Client: The target is WcaA, from the Vibrio harveyi group: MFKLICRFGFKDRELIFLKSETKDHLLSFSVIDDVFFVNDIVQLNSYHLPEKDKNFITSELGRGSSLLVKTLEDKLTVISYLFYVEAKRLPITELDLLLDSDANYVYGANTIEEYRGRGAFKDNLRFLREKISGAIYIAVDKNNSSSISSINSVMFFKKIFSLKVSSFWFFKKVELKLLK

The starting minibinder is: MSEEEIKKAKVKIKFNGEEILEFEIYYLKEGKETYELVIVTDEDDDPVKVEAKVIFEDGKIKIWPLDIKSDKIKVKVKVDENDEIEIDIKELE

Computed backbone of the complex, before any changes:
Amino acid sequence: MFKLICRFGFKDRELIFLKSETKDHLLSFSVIDDVFFVNDIVQLNSYHLPEKDKNFITSELGRGSSLLVKTLEDKLTVISYLFYVEAKRLPITELDLLLDSDANYVYGANTIEEYRGRGAFKDNLRFLREKISGAIYIAVDKNNSSSISSINSVMFFKKIFSLKVSSFWFFKKVELKLLK
Amino acid sequence: MSEEEIKKAKVKIKFNGEEILEFEIYYLKEGKETYELVIVTDEDDDPVKVEAKVIFEDGKIKIWPLDIKSDKIKVKVKVDENDEIEIDIKELE
Repeated sequence: MFKLICRFGFKDRELIFLKSETKDHLLSFSVIDDVFFVNDIVQLNSYHLPEKDKNFITSELGRGSSLLVKTLEDKLTVISYLFYVEAKRLPITELDLLLDSDANYVYGANTIEEYRGRGAFKDNLRFLREKISGAIYIAVDKNNSSSISSINSVMFFKKIFSLKVSSFWFFKKVELKLLK
Repeated sequence: MSEEEIKKAKVKIKFNGEEILEFEIYYLKEGKETYELVIVTDEDDDPVKVEAKVIFEDGKIKIWPLDIKSDKIKVKVKVDENDEIEIDIKELE
């Protein structure tokens, strides 16, 4: 028998949540012509990236997530990717966050090691913000200062709160910090 | 186990009249479970901490805010008929 609590994970980490609000009008960034949606495994197979990354991506697409990839100029060699999913309910250990009805959740972002430092993650975020109108949420471990810095540098995310959920036997603790 | 052995309680956090966060916590219909909810305002030099204890005992929900009435904030807590918990934090100024 599997308890619902075990399904929501078991992590004692402080997560910083950043939100980009629902747009009421289009924002325009510089033209981004090397970022692409990847919607299925057949499309994924046309791209060049390490086999471990392909296997991970295949698994996440199978779970219903959407994928963005950024490529080199050849439009085939993937240097960075992220996932997003429509998510009005987000499981965090022993609780479910209830997000906006139009919320998207970004996760699993990775830049291939030899291509780090090019702003590829930022380009994926800018492309996503331009292409979707709903709210966008990202959760980052508070100790991941490089990701937090990158997210802040695109100028359309704000920190909204941090959350830590911990449990010990019959006692559970939810620590919420309201951020500016 | 059946769905009736696990219940949900929705928690709404309001700050100065605006809902800022909503989440659901799960508890067993039978037995006793305790949650400590700790809410901290992110003020640069003077953070204010709000603590509330939620006790689920045999399907009943009891909640006690620490009855802290600081010169900075006021906290109200209620549980409605739908097992929804509302924590309303207001700055006093």

All structures and binding effects here are predictions, not measurements, and may be mistaken.

What happens with F15R, I20R, E22G and E36A in the binder?

Consultant: This variant is predicted to bind far worse, and has no reliable docked position. Originally, F15 and I20 rest against target L178, while E22 and E36 pair their backbones with target strands and touch L98 and F171, respectively. Lost nonpolar contact may matter, but no single change can be blamed.

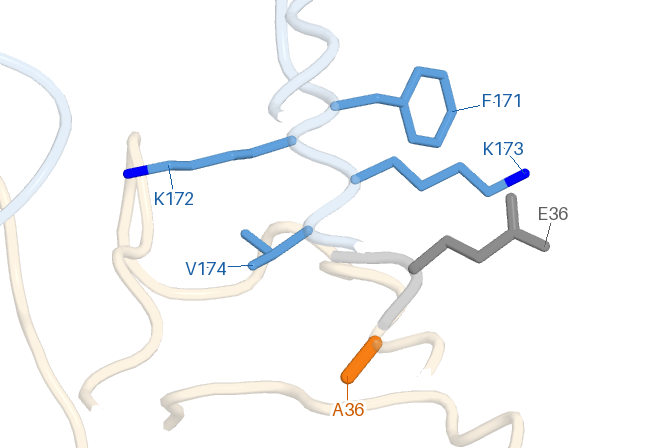
E36A near target F171, K172, K173 and V174, with the old side chain gray, the new one orange and the target's residues blue. Each close-up shows one of several predicted models, with close polar atoms joined by dashes; some don't hold up in repeat predictions, and the text doesn't count them.

Client: And Y26L, K32R, E33R and E36D?

Consultant: Together they are expected to hurt. In strand 2, Y26 hydrogen-bonds to target D96, whereas leucine shifts to target E94. Loop residue E33 trades its salt bridge with target K172 for one between arginine and E94, bringing a possibly unfavorable positive charge beside K172. D36 preserves the old contacts, and R32 makes no lasting ones.

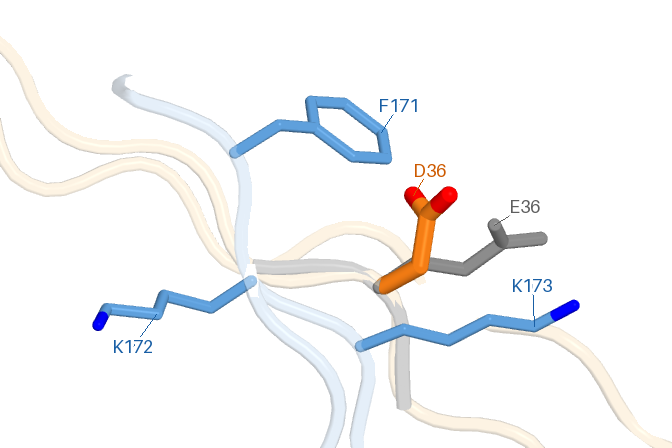
E36D beside target F171, K172 and K173.

Client: How about T34N, V38A, I39E and D67L?

Consultant: Predicted binding is much worse, with no trustworthy placement. T34, V38 and I39 belong to strand 3, which runs along the target strand around K172 to L178; D67 lies off the interface. I39 nestles against target L176 and L178, so a charge there is a plausible culprit.

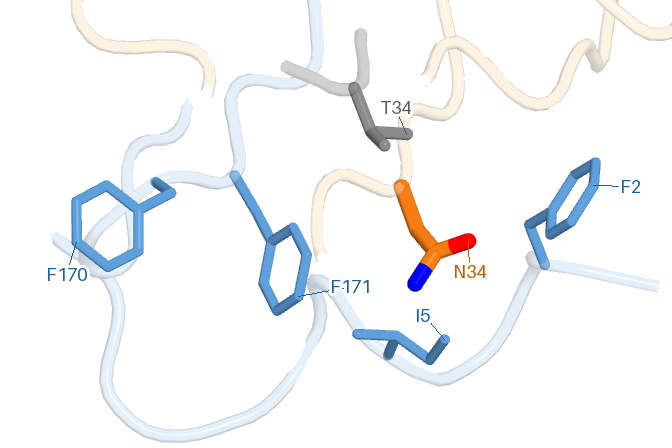
T34N with target F2, I5, F170 and F171.

Client: What do E24K, E33F, Y35E and I39L do?

Consultant: They are expected to hurt badly, leaving the complex too uncertain to read. The changes remove the salt bridges from E24 to target R89 and from E33 to target K172, take away the Y35 ring lying against K172, and reshape residue 39. Any of these could contribute.

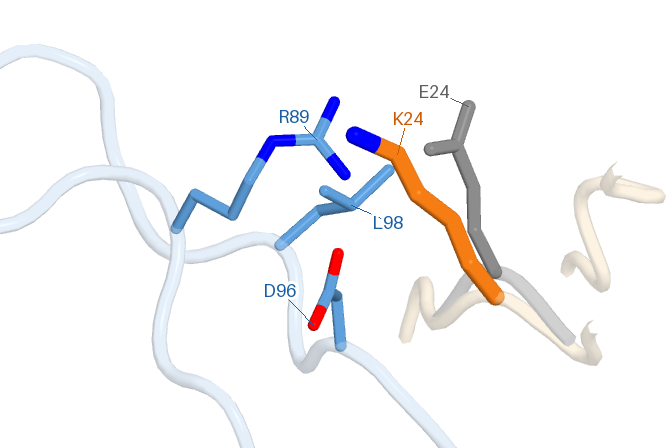
E24K near target R89, D96 and L98, with the variant overlaid on the earlier design's pose.

Client: What about F15K, Y26K, K32E and L37I?

Consultant: This variant is predicted to bind better and replaces the start as the best design so far. In strand 1, K15 keeps phenylalanine's contact with target L178 and adds a hydrogen bond to the backbone of target K180; lysine's long carbon chain and polar tip suit both jobs. Binder I13 also reaches L178. However, K26 only grazes target E94 and D96, I37 loosens against target V174, and E32 has no steady partner, so the gain belongs to the set.

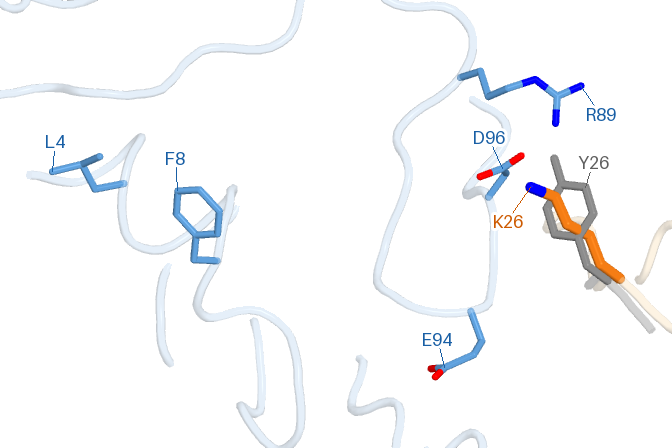
Y26K among target L4, F8, R89, E94 and D96.

Client: Building on that, what about K10R, E22G, V40I and D42N?

Consultant: Predicted binding is about the same, so these are not kept. R10 still touches target L98 but approaches the like-charged R89. G22 loses side-chain contact with L98 while retaining the backbone bond, and I40 stays paired with target L176 and L178. N42 engages target L178 and L179, and binder K26 gains a salt bridge to target D96. Gains and losses may cancel.

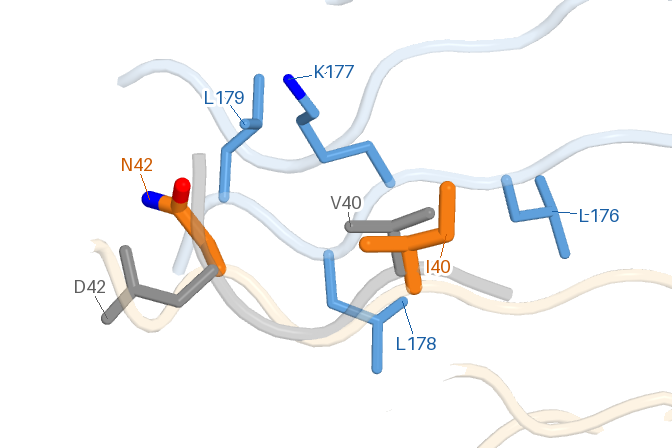
V40I and D42N along target L176, K177, L178 and L179.

Client: And K15N, E24Y, E33W and I89V?

Consultant: These are expected to hurt. N15 loses the hydrogen bond to target K180, and binder E18 loses its salt bridge there. Y24 lies against target R89 but cannot pair charges as glutamate does. W33 merely brushes the target, and V89 gives up a faint touch on target L178. Binder I13 and I39 also slip from L178 and L176, respectively, suggesting that this end of the interface loosens.

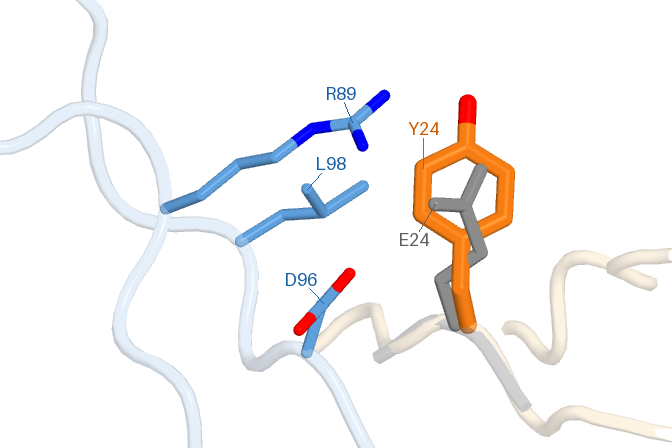
E24Y beside target R89, D96 and L98.

Client: How do E22D, K26Q, T34V and I39L fare?

Consultant: The variant is predicted to bind far worse. D22 keeps its contacts, while Q26 and V34 add backbone bonds to target E94 and F170. But L39 touches only target L176, where isoleucine also reaches L178, and binder K15 and E18 both release target K180. Leucine branches farther from the backbone, so it may fit this spot poorly.

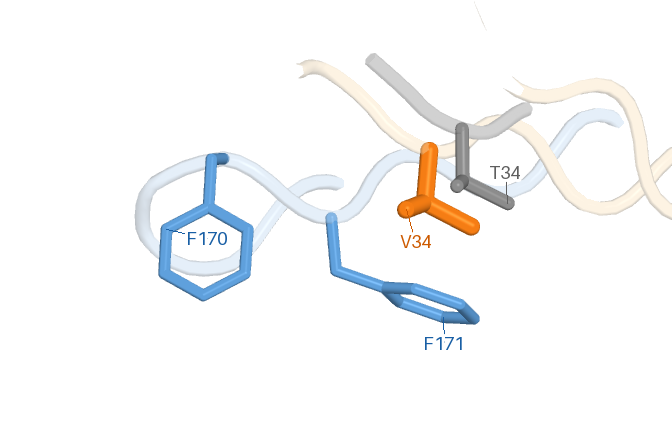
T34V next to target F170 and F171.

Client: What of I20K, E24V, E36T and K69S?

Consultant: Little difference in binding is expected, and the best design so far stays. K20 still leans on target L178. V24 and T36 keep their backbone bonds, although the salt bridge to target R89 and contacts with target F171 and K173 disappear. S69, like the lysine, is off the interface. The bonds to target K180 go too, perhaps offset by binder K26 settling against target E94 and L95.

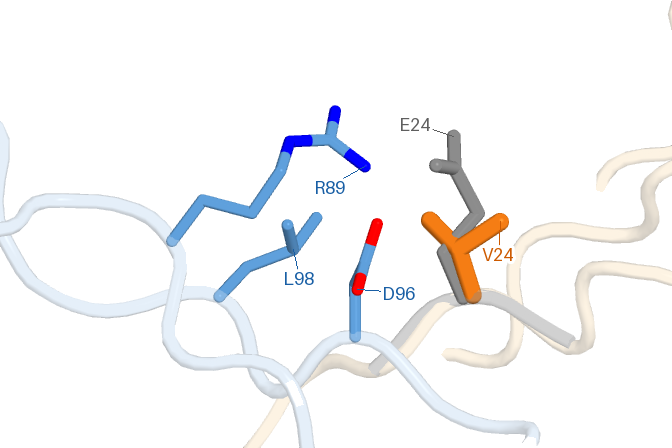
E24V facing target R89, D96 and L98.

Client: What does I39T do alone?

Consultant: It is expected to hurt greatly. Threonine holds target L178 but loses L176, and binder E24 and E36 lose contact with target L98 and K173. Threonine branches like isoleucine but is shorter and carries a hydroxyl, so spanning the two leucines probably takes a larger, fully nonpolar side chain.

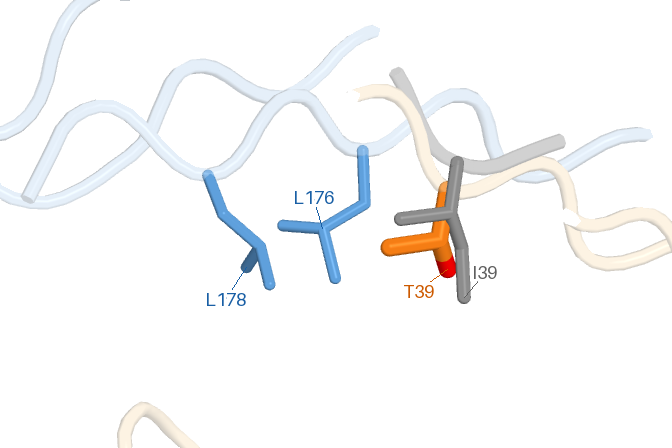
I39T against target L176 and L178.

Client: And Y27F?

Consultant: Removing that hydroxyl is expected to help, making this the best design so far. Neither ring, in strand 2, makes lasting contact with the target. Binder loop residues E32 and E33 now rest against target F170 and K172, while binder L21 leaves target L97. The effect may come through the binder's own fold, but the contacts don't settle it.

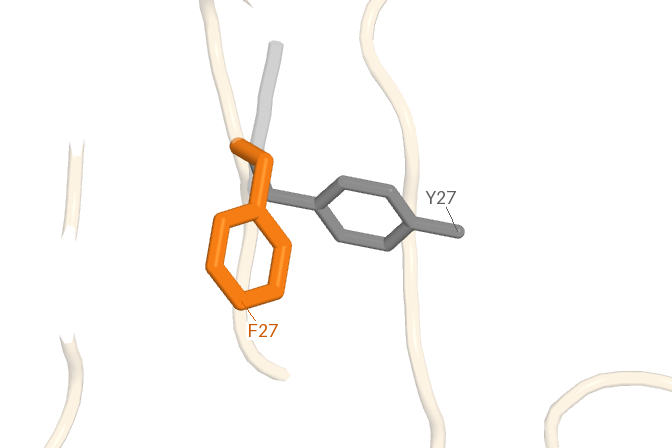
Y27F, with no target residue near enough to draw.

Client: With F27 in place, what about V40K?

Consultant: Binding is predicted to be worse. Lysine keeps valine's backbone bonds to target L176 and L178 and adds contact with target K177, but binder I39 loses L176 and E33 loses target K172. Two neighboring positive charges, or the loss of a strand-favoring branched residue, could unsettle the pairing.

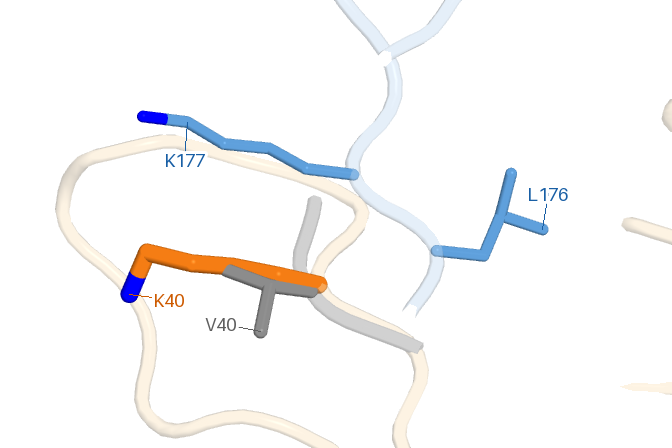
V40K beside target L176 and K177.

Client: How about E33Q, T34V, Y35F and E36K?

Consultant: This combination is expected to hurt. V34 and F35 preserve their contacts, but Q33 only skims target K172, K36 no longer touches target K173, and binder E32 leaves target F170. Removing negative charges and adding a positive one beside two target lysines is a likely cost.

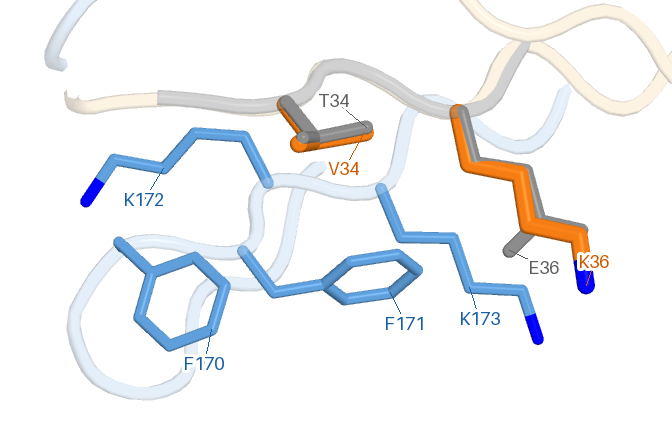
E36K and T34V along target F170, F171, K172 and K173.

Client: And F23Y, I37W, V38Y and V40Q?

Consultant: The prediction is for much worse binding. In strand 2, F23 touches target L95, L97 and V174, whereas tyrosine retains only L95, perhaps because its hydroxyl suits that greasy patch poorly. W37, Y38 and Q40 gain contact with target V174, K173 and K177, respectively, but all replace strand-favoring branched residues. Binder contacts with target F170, L178 and K180 are also lost.

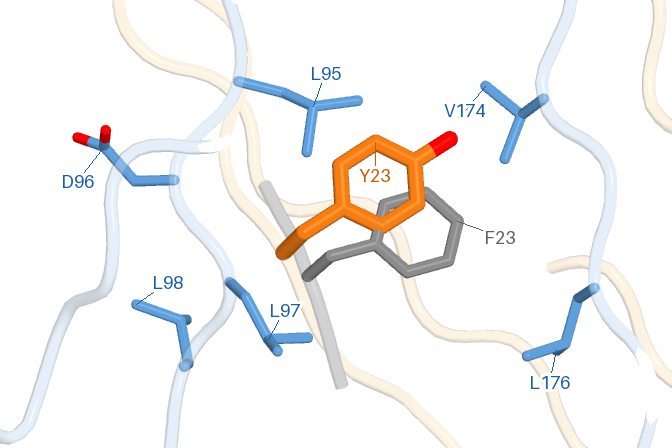
F23Y among target L95, D96, L97, L98, V174 and L176.

Client: What happens with K15E, I20V, E22D and E24D?

Consultant: This variant is predicted to bind worse. E15 loses the hydrogen bond to target K180, possibly because a carboxylate cannot donate one, and binder E18 loses its salt bridge. V20 shifts from target L178 to F161. Both aspartates keep the glutamates' contacts, though binder K10 and I13 leave target L98 and L178.

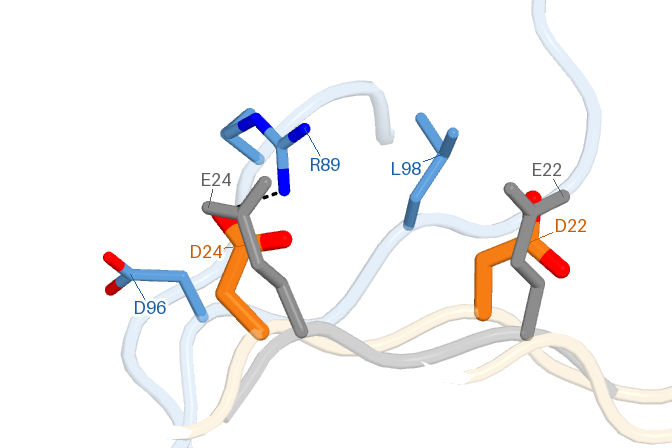
E24D and E22D near target R89, D96 and L98.

Client: Which design comes out best overall?

Consultant: The one carrying F15K, Y26K, K32E, L37I and Y27F. It is predicted to bind far better than the start, with a confidently modelled interface: MSEEEIKKAKVKIKKNGEEILEFEIKFLKEGEETYEIVIVTDEDDDPVKVEAKVIFEDGKIKIWPLDIKSDKIKVKVKVDENDEIEIDIKELE

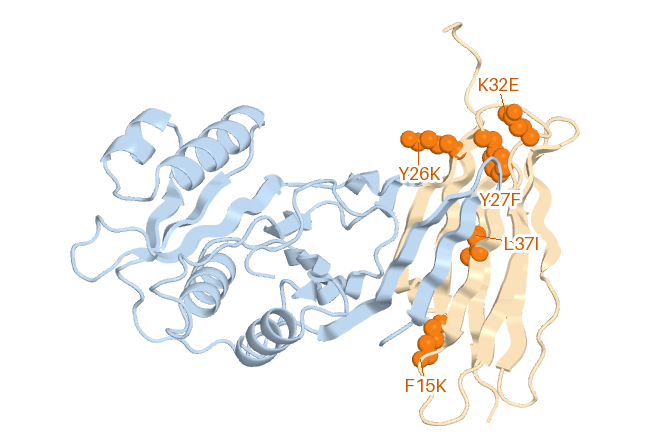
The final complex, with the target pale blue, the binder pale orange and side chains that differ from the start as orange spheres.

Client: So what does this target want from a binder?

Consultant: The predictions favor backbone pairing along two target strands: binder 22 and 24 with L98 and D96, and binder 34, 36, 38, 40 and 42 with F170 through L178. Nonpolar side chains fill in around them, with I13 and I39 on target L176 and L178, L21 on F161 and L176, and F23 on L95, L97 and V174. Isoleucine at 39 has the clearest support, since every variant replacing it is predicted to bind far worse.

They also favor phenylalanine at 27, a branched nonpolar residue at 40 and, less certainly, K15 and E18 reaching target K180. The salt bridge from 24 to target R89 appears dispensable. Avoid threonine at 39 and lysine at 40, and, on the weaker evidence of grouped changes, tyrosine at 23 and positive charges at 33 or 36, beside target K172 and K173.